Engineer: This site mixes acidic and basic side chains with an aromatic ring and prolines. How does a nanobody cover the greasy parts without leaving polar groups buried and unpaired? The protein is 7,8-dihydroneopterin aldolase from Chloroflexota.

The target sequence is: MYYNIVKKNKVDTIIIEEIELFCIVGVNQWERETPQRILVDLLLETDLSSSIKTDKIANTVNYRDIVKKVSRLVKNSNYKLIESLAGKLADECLGEPLVTGVTVTLKKPGAVRFSKSVGVKIHREK

The starting nanobody is: QVQLVESGGGLVRTGGSLRLSCAASGSLSGKLVFKWYRQAPGLQREWIATIATFGGTYYASSVEGRFTGSRENEETVYLYLNNLEPEDTAVYYCEVEDTDTQEKYWGQGTQVTVSS

The predicted pose of the binder on its target:
């Protein structure tokens, strides 16, 4: 089966690193009762050529708005699986008109003995 | 090497208010997350508030709207207890986590007693 590979090696991104959030996540009873610390990275694929050329805020992604929306989504969440939460975060980011793709990395620091963190990294496109 | 000093507890009538404080000192290398817990006699310790490294606050439903956490600085936080009820009687504990090392430290607790 052939598929056409159009290599888009130069996709502009906006980087938002280590958003610190607390939420109920996990399957164990103790995880259902106390919010856990999570760290979220977002890489937002978007065409920055217009904002680079015009220096206008209206022509770029409002990353403060995205952080607020992501934070509200996480605060109100109680998923059992971190990948379920990560998928919902990706959907939220793709709801932004100028965002064409997103990579979400979601980590639980110190969740497993002998490991600094465990997490998921997912990529979604419009 | 790391010390937590909780203070501000005491005896108060129903409807009263108190301010608890938690001050961390010693060998702390990262930014700090503070959590407040309480334990009433014969009950399990209950999480009640989290104060995140950048000042975000989170509350258990049992205290939301009545208790308010705030960060004074990198090493000191407050918990304002308002509209206190006898059911709020407990020893209140502060936990600090150093986010670089993920080490957690506890204080000795401060007693809050709410009389009817």
């Amino acid at each position: 089966m052939y598929y056409n590979i159009v290599k888009k090696n130069k996709v502009d991104t906006i980087i938002i690193e280590e958003i610190e959030l607390f939420c109920i996540v996990g399957v164990n009873q103790w995880e259902r009762e106390t919010p856990q610390r999570i760290l979220v990275d977002l890489l937002l694929e978007t065409d920055l050529s217009s904002s680079i050329k015009t220096d206008k805020i209206a022509n770029t992604v409002n990353y403060r708005d995205i952080v607020k929306k992501v934070s509200r989504l996480v605060k109100n969440s109680n998923y059992k699986l971190i990948e379920s939460l990560a998928g919902k975060l990706a959907d939220e980011c793709l709801g932004e008109p100028l965002v064409t793709g997103v990579t979400v990395t979601l980590k639980k620091p110190g969740a497993v003995r002998f490991s600094k963190s465990v997490g998921v990294k997912i990529h979604r496109e419009k | 090497q790391v010390q937590l000093v909780e203070s501000g507890g005491g005896l108060v009538r129903t409807g009263g208010s108190l301010r608890l404080s938690c001050a961390a000192s010693g060998s702390l290398s990262g930014k700090l997350v503070f959590k407040w817990y309480r334990q009433a006699p014969g009950l399990q310790r209950e999480w009640i508030a989290t104060i995140a490294t950048f000042g975000g606050t989170y509350y258990a439903s049992s205290v939301e709207g009545r208790f308010t956490g705030s960060r004074e600085n990198e090493e000191t936080v407050y918990l304002y207890l308002n509209n206190l009820e006898p059911e709020d009687t407990a020893v209140y504990y502060c936990e600090v986590e150093d986010t670089d090392t993920q080490e957690k430290y506890w204080g000795q607790g401060t007693q809050v007693t709410v009389s009817s």

Analyst: Every structure and outcome here comes from computation, with no assay behind it. Numbering is sequential along each chain, not an antibody scheme. The starting design cannot be placed reliably on the target, and it is the baseline until a mutant outranks it.

Engineer: What does p.Tyr58Val do, in the binder's CDR2?

Analyst: It is predicted to weaken binding. A large aromatic residue becomes a small branched one, but neither version docks convincingly, so contacts cannot explain the difference.

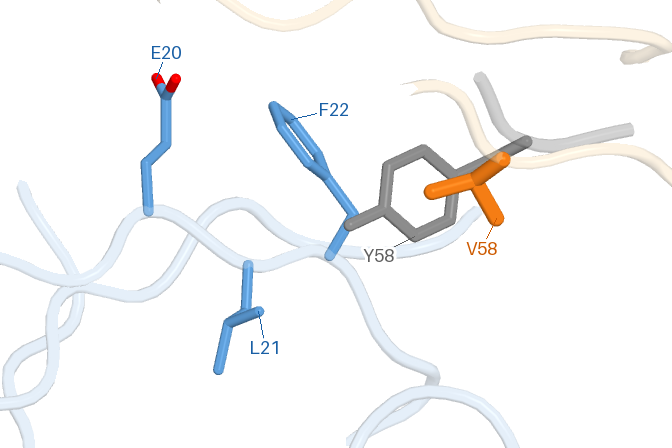
The p.Tyr58Val mutation near target Glu20, Leu21 and Phe22, with the old side chain gray, the new one orange and target residues blue. Here and below, any dashes link polar atoms that lie close in one sampled model; the text counts only contacts that most of the models share.

Engineer: And p.Thr50Pro/p.Tyr58Asn, both in CDR2?

Analyst: Predicted affinity decreases. Proline removes a backbone hydrogen-bond donor and asparagine gives up the ring, but the placement remains uncertain and neither can be singled out.

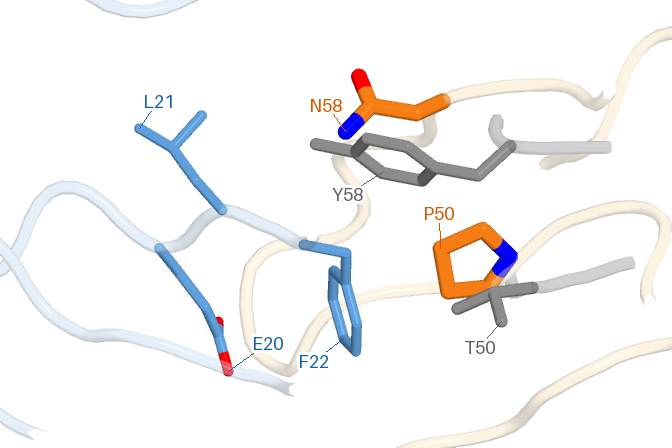
The p.Thr50Pro/p.Tyr58Asn mutations, with target Glu20, Leu21 and Phe22.

Engineer: What about a positive charge, with p.Tyr58Arg?

Analyst: This mutant is predicted to bind worse. Its position on the target is again unreliable, so I cannot say what the arginine meets. The starting design stays the baseline.

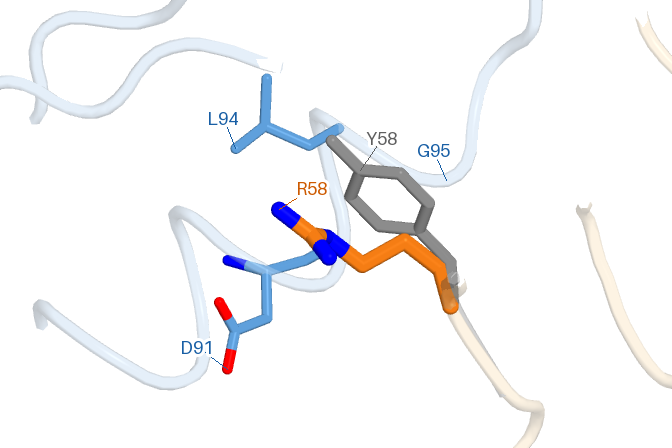
The p.Tyr58Arg mutation, with the old binder laid onto the new pose beside target Asp91, Leu94 and Gly95.

Engineer: How does p.Ala52Asn fare in the same loop?

Analyst: The predicted effect is negative. The side chain becomes larger and polar, though without a settled complex there is no structural explanation.

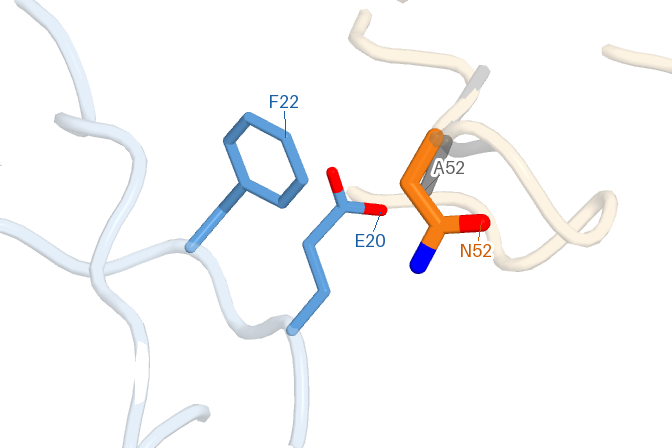
The p.Ala52Asn mutation, with target Glu20 and Phe22.

Engineer: What happens in CDR1 with p.Lys35Arg?

Analyst: Predicted binding is stronger, and this becomes the baseline. The nanobody now docks with confidence, with Arg35 brushing target Phe22, Thr34, Pro35 and Arg37. Arginine keeps the charge but ends in a broad, flat group with more hydrogen-bond donors, which may suit this mixed surface. Such light contacts explain the gain only partly.

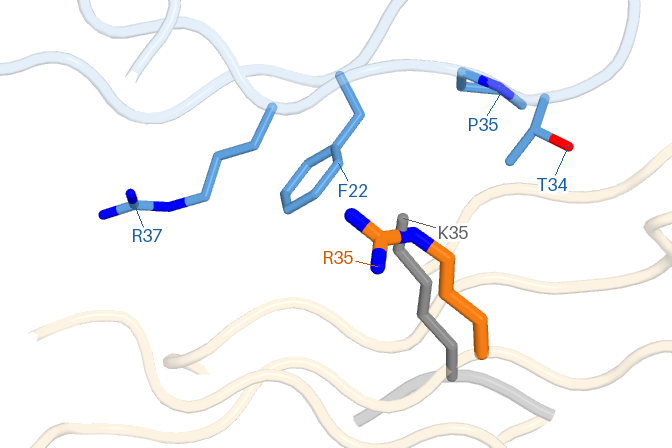
The p.Lys35Arg mutation, with target Phe22, Thr34, Pro35 and Arg37.

Engineer: What of p.Val33Ala/p.Arg35Lys/p.Thr99Leu, across CDR1 and CDR3?

Analyst: Predicted affinity decreases sharply, and the reliable docking is lost. In the baseline, binder Val33 rests on target Phe22 and binder Thr99 on target Arg37. Restoring lysine undoes the previous gain, and alanine offers the ring less surface, but the three mutations cannot be separated.

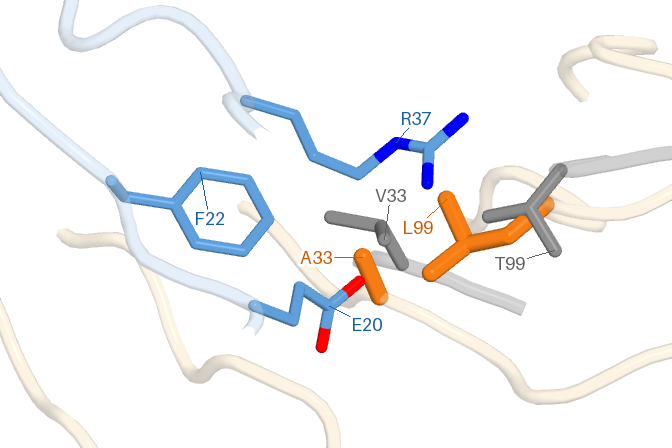
The p.Val33Ala and p.Thr99Leu mutations, with target Glu20, Phe22 and Arg37.

Engineer: Back in CDR2, what comes of p.Phe54Arg/p.Tyr58Ile?

Analyst: The pair is predicted to strengthen binding, so both are carried forward. Binder Phe54 only grazed target Glu20, and Arg54 finds no consistent partner. Binder Tyr58 lay against target Phe22 and Lys75, whereas Ile58 lies against Phe22 and Pro35. Isoleucine plausibly fits that nonpolar patch, but the credit belongs to the pair. Valine's earlier loss came in a design that did not dock reliably, so it is a poor comparison.

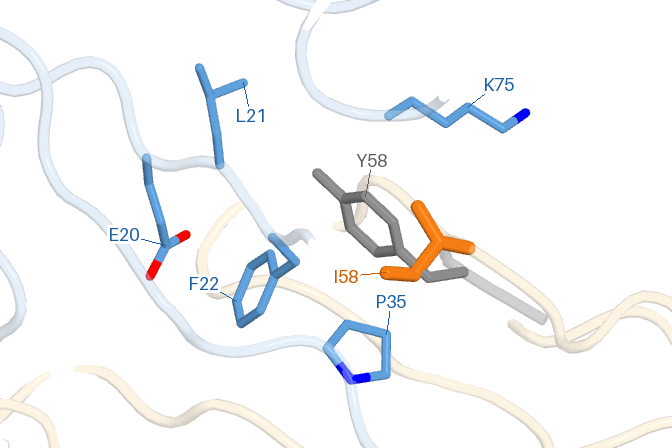
The p.Tyr58Ile mutation, with target Glu20, Leu21, Phe22, Pro35 and Lys75.

Engineer: And p.Ala52Gly on that baseline?

Analyst: The predicted effect is positive, and glycine is kept. Binder Ala52 pressed on target Phe22, while Gly52 only skims Phe22 and Glu20. Binder Arg54 now forms a salt bridge with target Glu18 and a hydrogen bond to its backbone. Meanwhile, binder Ile58 loses target Pro35 and binder Gln102 loses target Pro109. Removing the methyl group may let CDR2 settle differently, and a preference for little bulk would also fit the asparagine result.

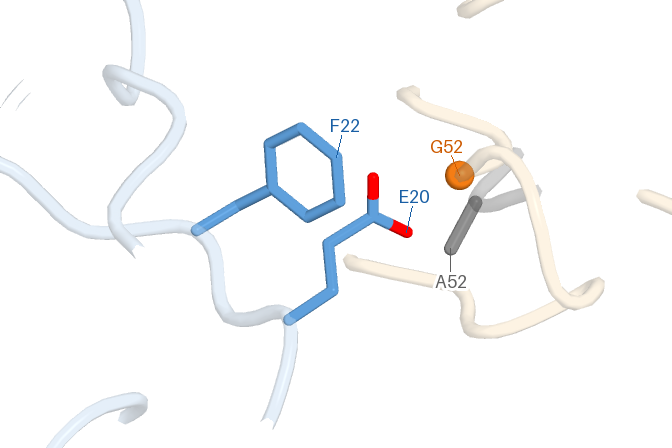
The p.Ala52Gly mutation, with target Glu20 and Phe22.

Engineer: How about p.Ile58Met/p.Thr99Glu/p.Gln102Ser, in CDR2 and CDR3?

Analyst: Together they are predicted to bind worse. Binder Met58 keeps target Phe22 and exchanges Lys75 for Pro35. Binder Glu99 lies against target Arg37, as threonine did, and adds a salt bridge, but also approaches the like-charged target Glu18. Binder Ser102 merely skims target Pro109 and Gly110, where glutamine sat firmly on Gly110. Binder Arg54 gains a backbone hydrogen bond to target Glu20 but nears target Arg37. Repulsion and looser packing may outweigh the new bonds, so the baseline stands.

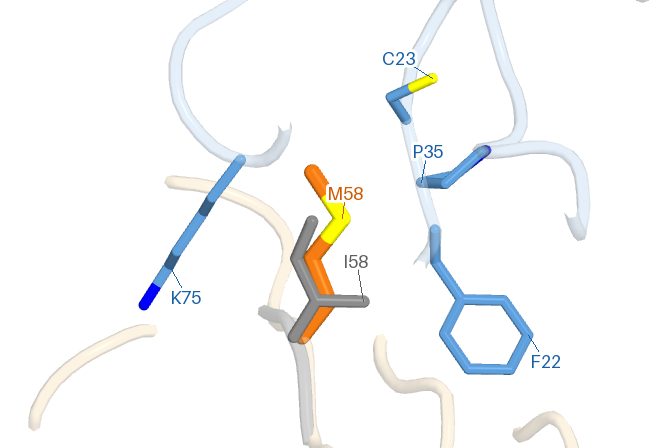
The p.Ile58Met mutation, with target Phe22, Cys23, Pro35 and Lys75.

Engineer: In those same loops, what does p.Thr50Val/p.Gly56Asn/p.Gln102His do?

Analyst: Predicted affinity increases, making this the baseline. Binder Val50 replaces threonine's hydroxyl with a methyl and extends its contact from target Phe22 to Pro35. Binder Gly56 had no regular partner, but Asn56 hydrogen-bonds to both the side chain and backbone of target Glu20. Binder His102 covers target Pro109 as well as Gly110.

Elsewhere, binder Arg35 hydrogen-bonds to the backbone of target Pro35, framework Tyr37 hydrogen-bonds to target Thr34, and binder Ile58 regains Pro35. This mutant alone cannot show which mutation matters most.

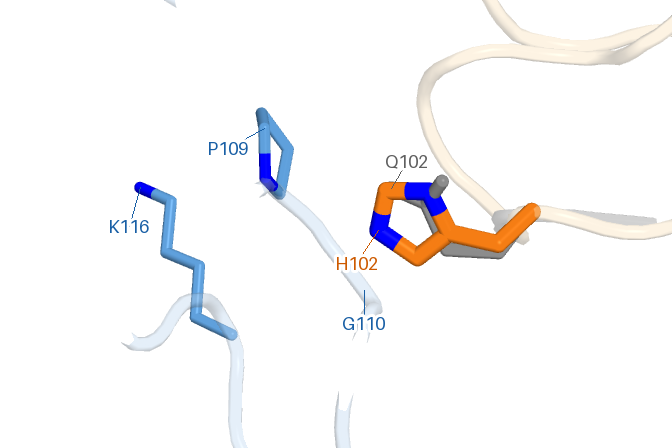
The p.Gln102His mutation, with target Pro109, Gly110 and Lys116.

Engineer: What if that asparagine changes, with p.Asn56Thr?

Analyst: That is predicted to weaken binding. Binder Thr56 makes only glancing contact with target Glu20 and Phe22, and asparagine's hydrogen bonds to Glu20 disappear. This single mutation suggests that the amide's reach and geometry matter, beyond simple polarity.

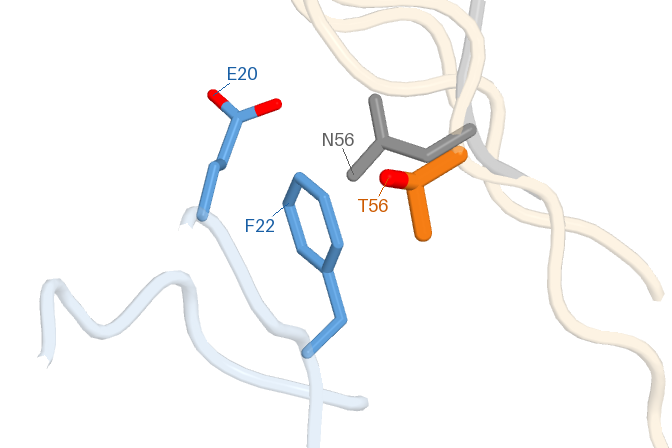
The p.Asn56Thr mutation, with target Glu20 and Phe22.

Engineer: And combined with a CDR1 mutation, as p.Arg35Tyr/p.Asn56Thr?

Analyst: Predicted binding is weaker than for the baseline. Thr56 again lacks the bonds to target Glu20. Binder Tyr35 brushes target Phe22, Pro35 and Arg37 without arginine's hydrogen bond to the Pro35 backbone. Binder Tyr37 also loses its bond to target Thr34, and binder Val50 slips off Pro35. Tyrosine appears to disturb its neighbours, though threonine is already unfavorable alone.

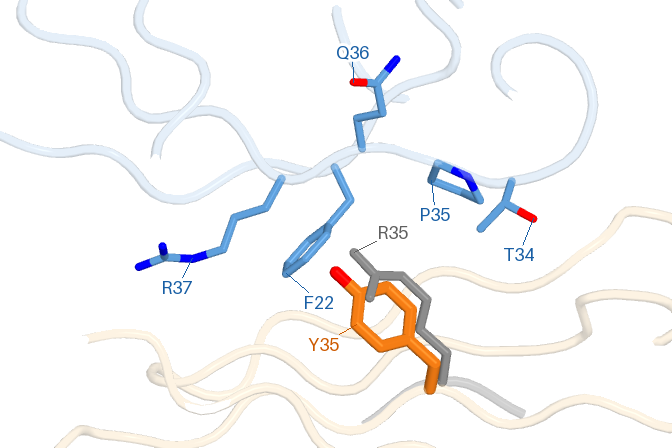
The p.Arg35Tyr mutation, with target Phe22, Thr34, Pro35, Gln36 and Arg37.

Engineer: What does p.Thr53Gly do in CDR2?

Analyst: The mutant is predicted to bind worse. Binder Thr53 nestles against target Glu20 and hydrogen-bonds to it through both backbone and side chain. Glycine keeps only the backbone bond. Binder Arg54 gains a backbone bond to Glu20, but binder Asn56 loses its bond to that glutamate's side chain. Threonine probably helps organize this polar cluster, and it stays.

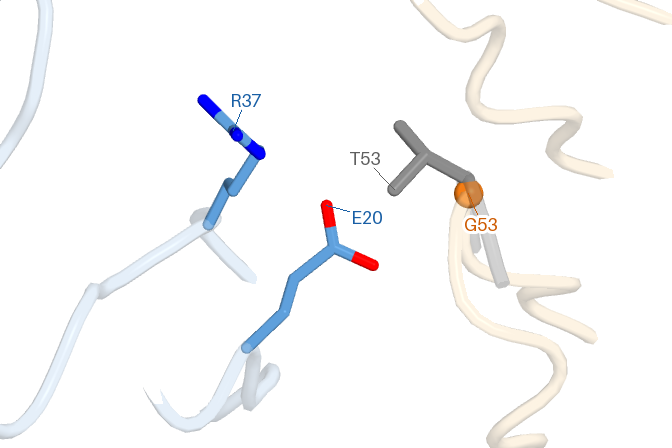
The p.Thr53Gly mutation, with target Glu20 and Arg37.

Engineer: And p.Thr53Arg at the same position?

Analyst: The predicted effect is strongly negative. Binder Arg53 keeps the backbone bond and packing at target Glu20, and forms salt bridges with Glu18 and Glu20, but it also presses against the like-charged target Arg37. Framework Trp47 gains a hydrogen bond to the backbone of target Glu33. However, binder Arg35, Tyr37 and Arg54 lose their hydrogen bonds to target Pro35, Thr34 and Glu18, respectively. Bulk and repulsion seem to shift the interface, costing more than the salt bridges return.

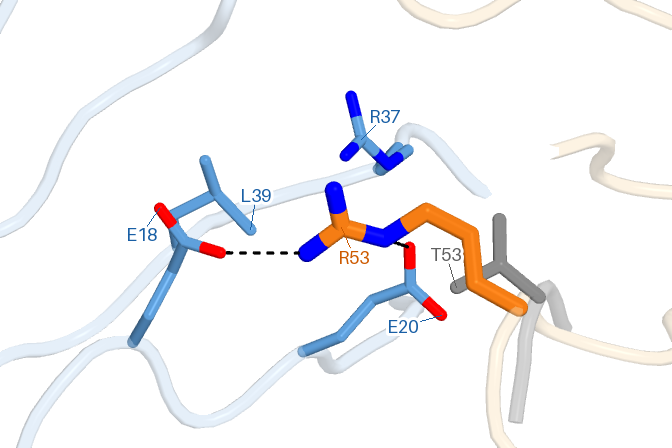
The p.Thr53Arg mutation, with target Glu18, Glu20, Arg37 and Leu39.

Engineer: What about p.His102Phe in CDR3?

Analyst: Predicted binding is essentially unchanged, so histidine remains. Either ring lies against target Pro109 and Gly110, which suggests that a flat surface matters more here than histidine's nitrogens.

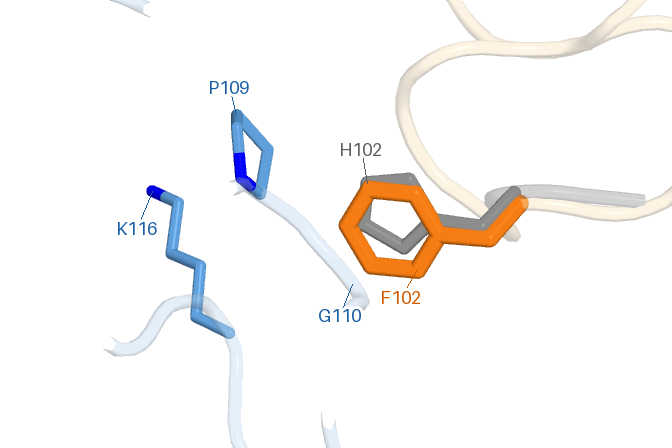
The p.His102Phe mutation, with target Pro109, Gly110 and Lys116.

Engineer: Which design is best overall?

Analyst: The one carrying p.Lys35Arg/p.Thr50Val/p.Ala52Gly/p.Phe54Arg/p.Gly56Asn/p.Tyr58Ile/p.Gln102His. It is predicted to bind far better than the start, with a confidently modelled interface.

Its sequence is: QVQLVESGGGLVRTGGSLRLSCAASGSLSGKLVFRWYRQAPGLQREWIAVIGTRGNTIYASSVEGRFTGSRENEETVYLYLNNLEPEDTAVYYCEVEDTDTHEKYWGQGTQVTVSS

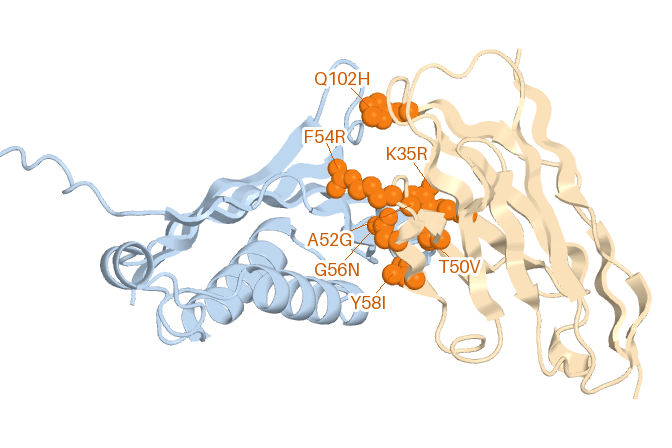
The final complex, with the target pale blue, the binder pale orange and side chains that differ from the start as orange spheres.

Engineer: So what does this target want from a binder?

Analyst: The predictions favor aliphatic side chains around target Phe22, supplied by binder Val33, Val50 and Ile58, with the latter two also covering target Pro35. Binder Arg35 bonds to that proline's backbone, while framework Tyr37 and Trp47 engage target Thr34.

At the acidic patch, they favor compact, neutral hydrogen-bonding residues, binder Thr53 and Asn56, for target Glu20. Glycine at binder position 52 seems to help Arg54 reach target Glu18. Around the edges, binder Thr99 rests on target Arg37, framework Glu64 pairs with target Lys75, and either histidine or phenylalanine at binder position 102 covers target Pro109 and Gly110.

They disfavor bulk at binder position 52, lysine at 35, and losing the side-chain hydrogen bonds at 53 or 56. New charges need particular care, because target Glu18 and Glu20 lie close to Arg37, and a residue that pairs with one charge can end up beside its own kind.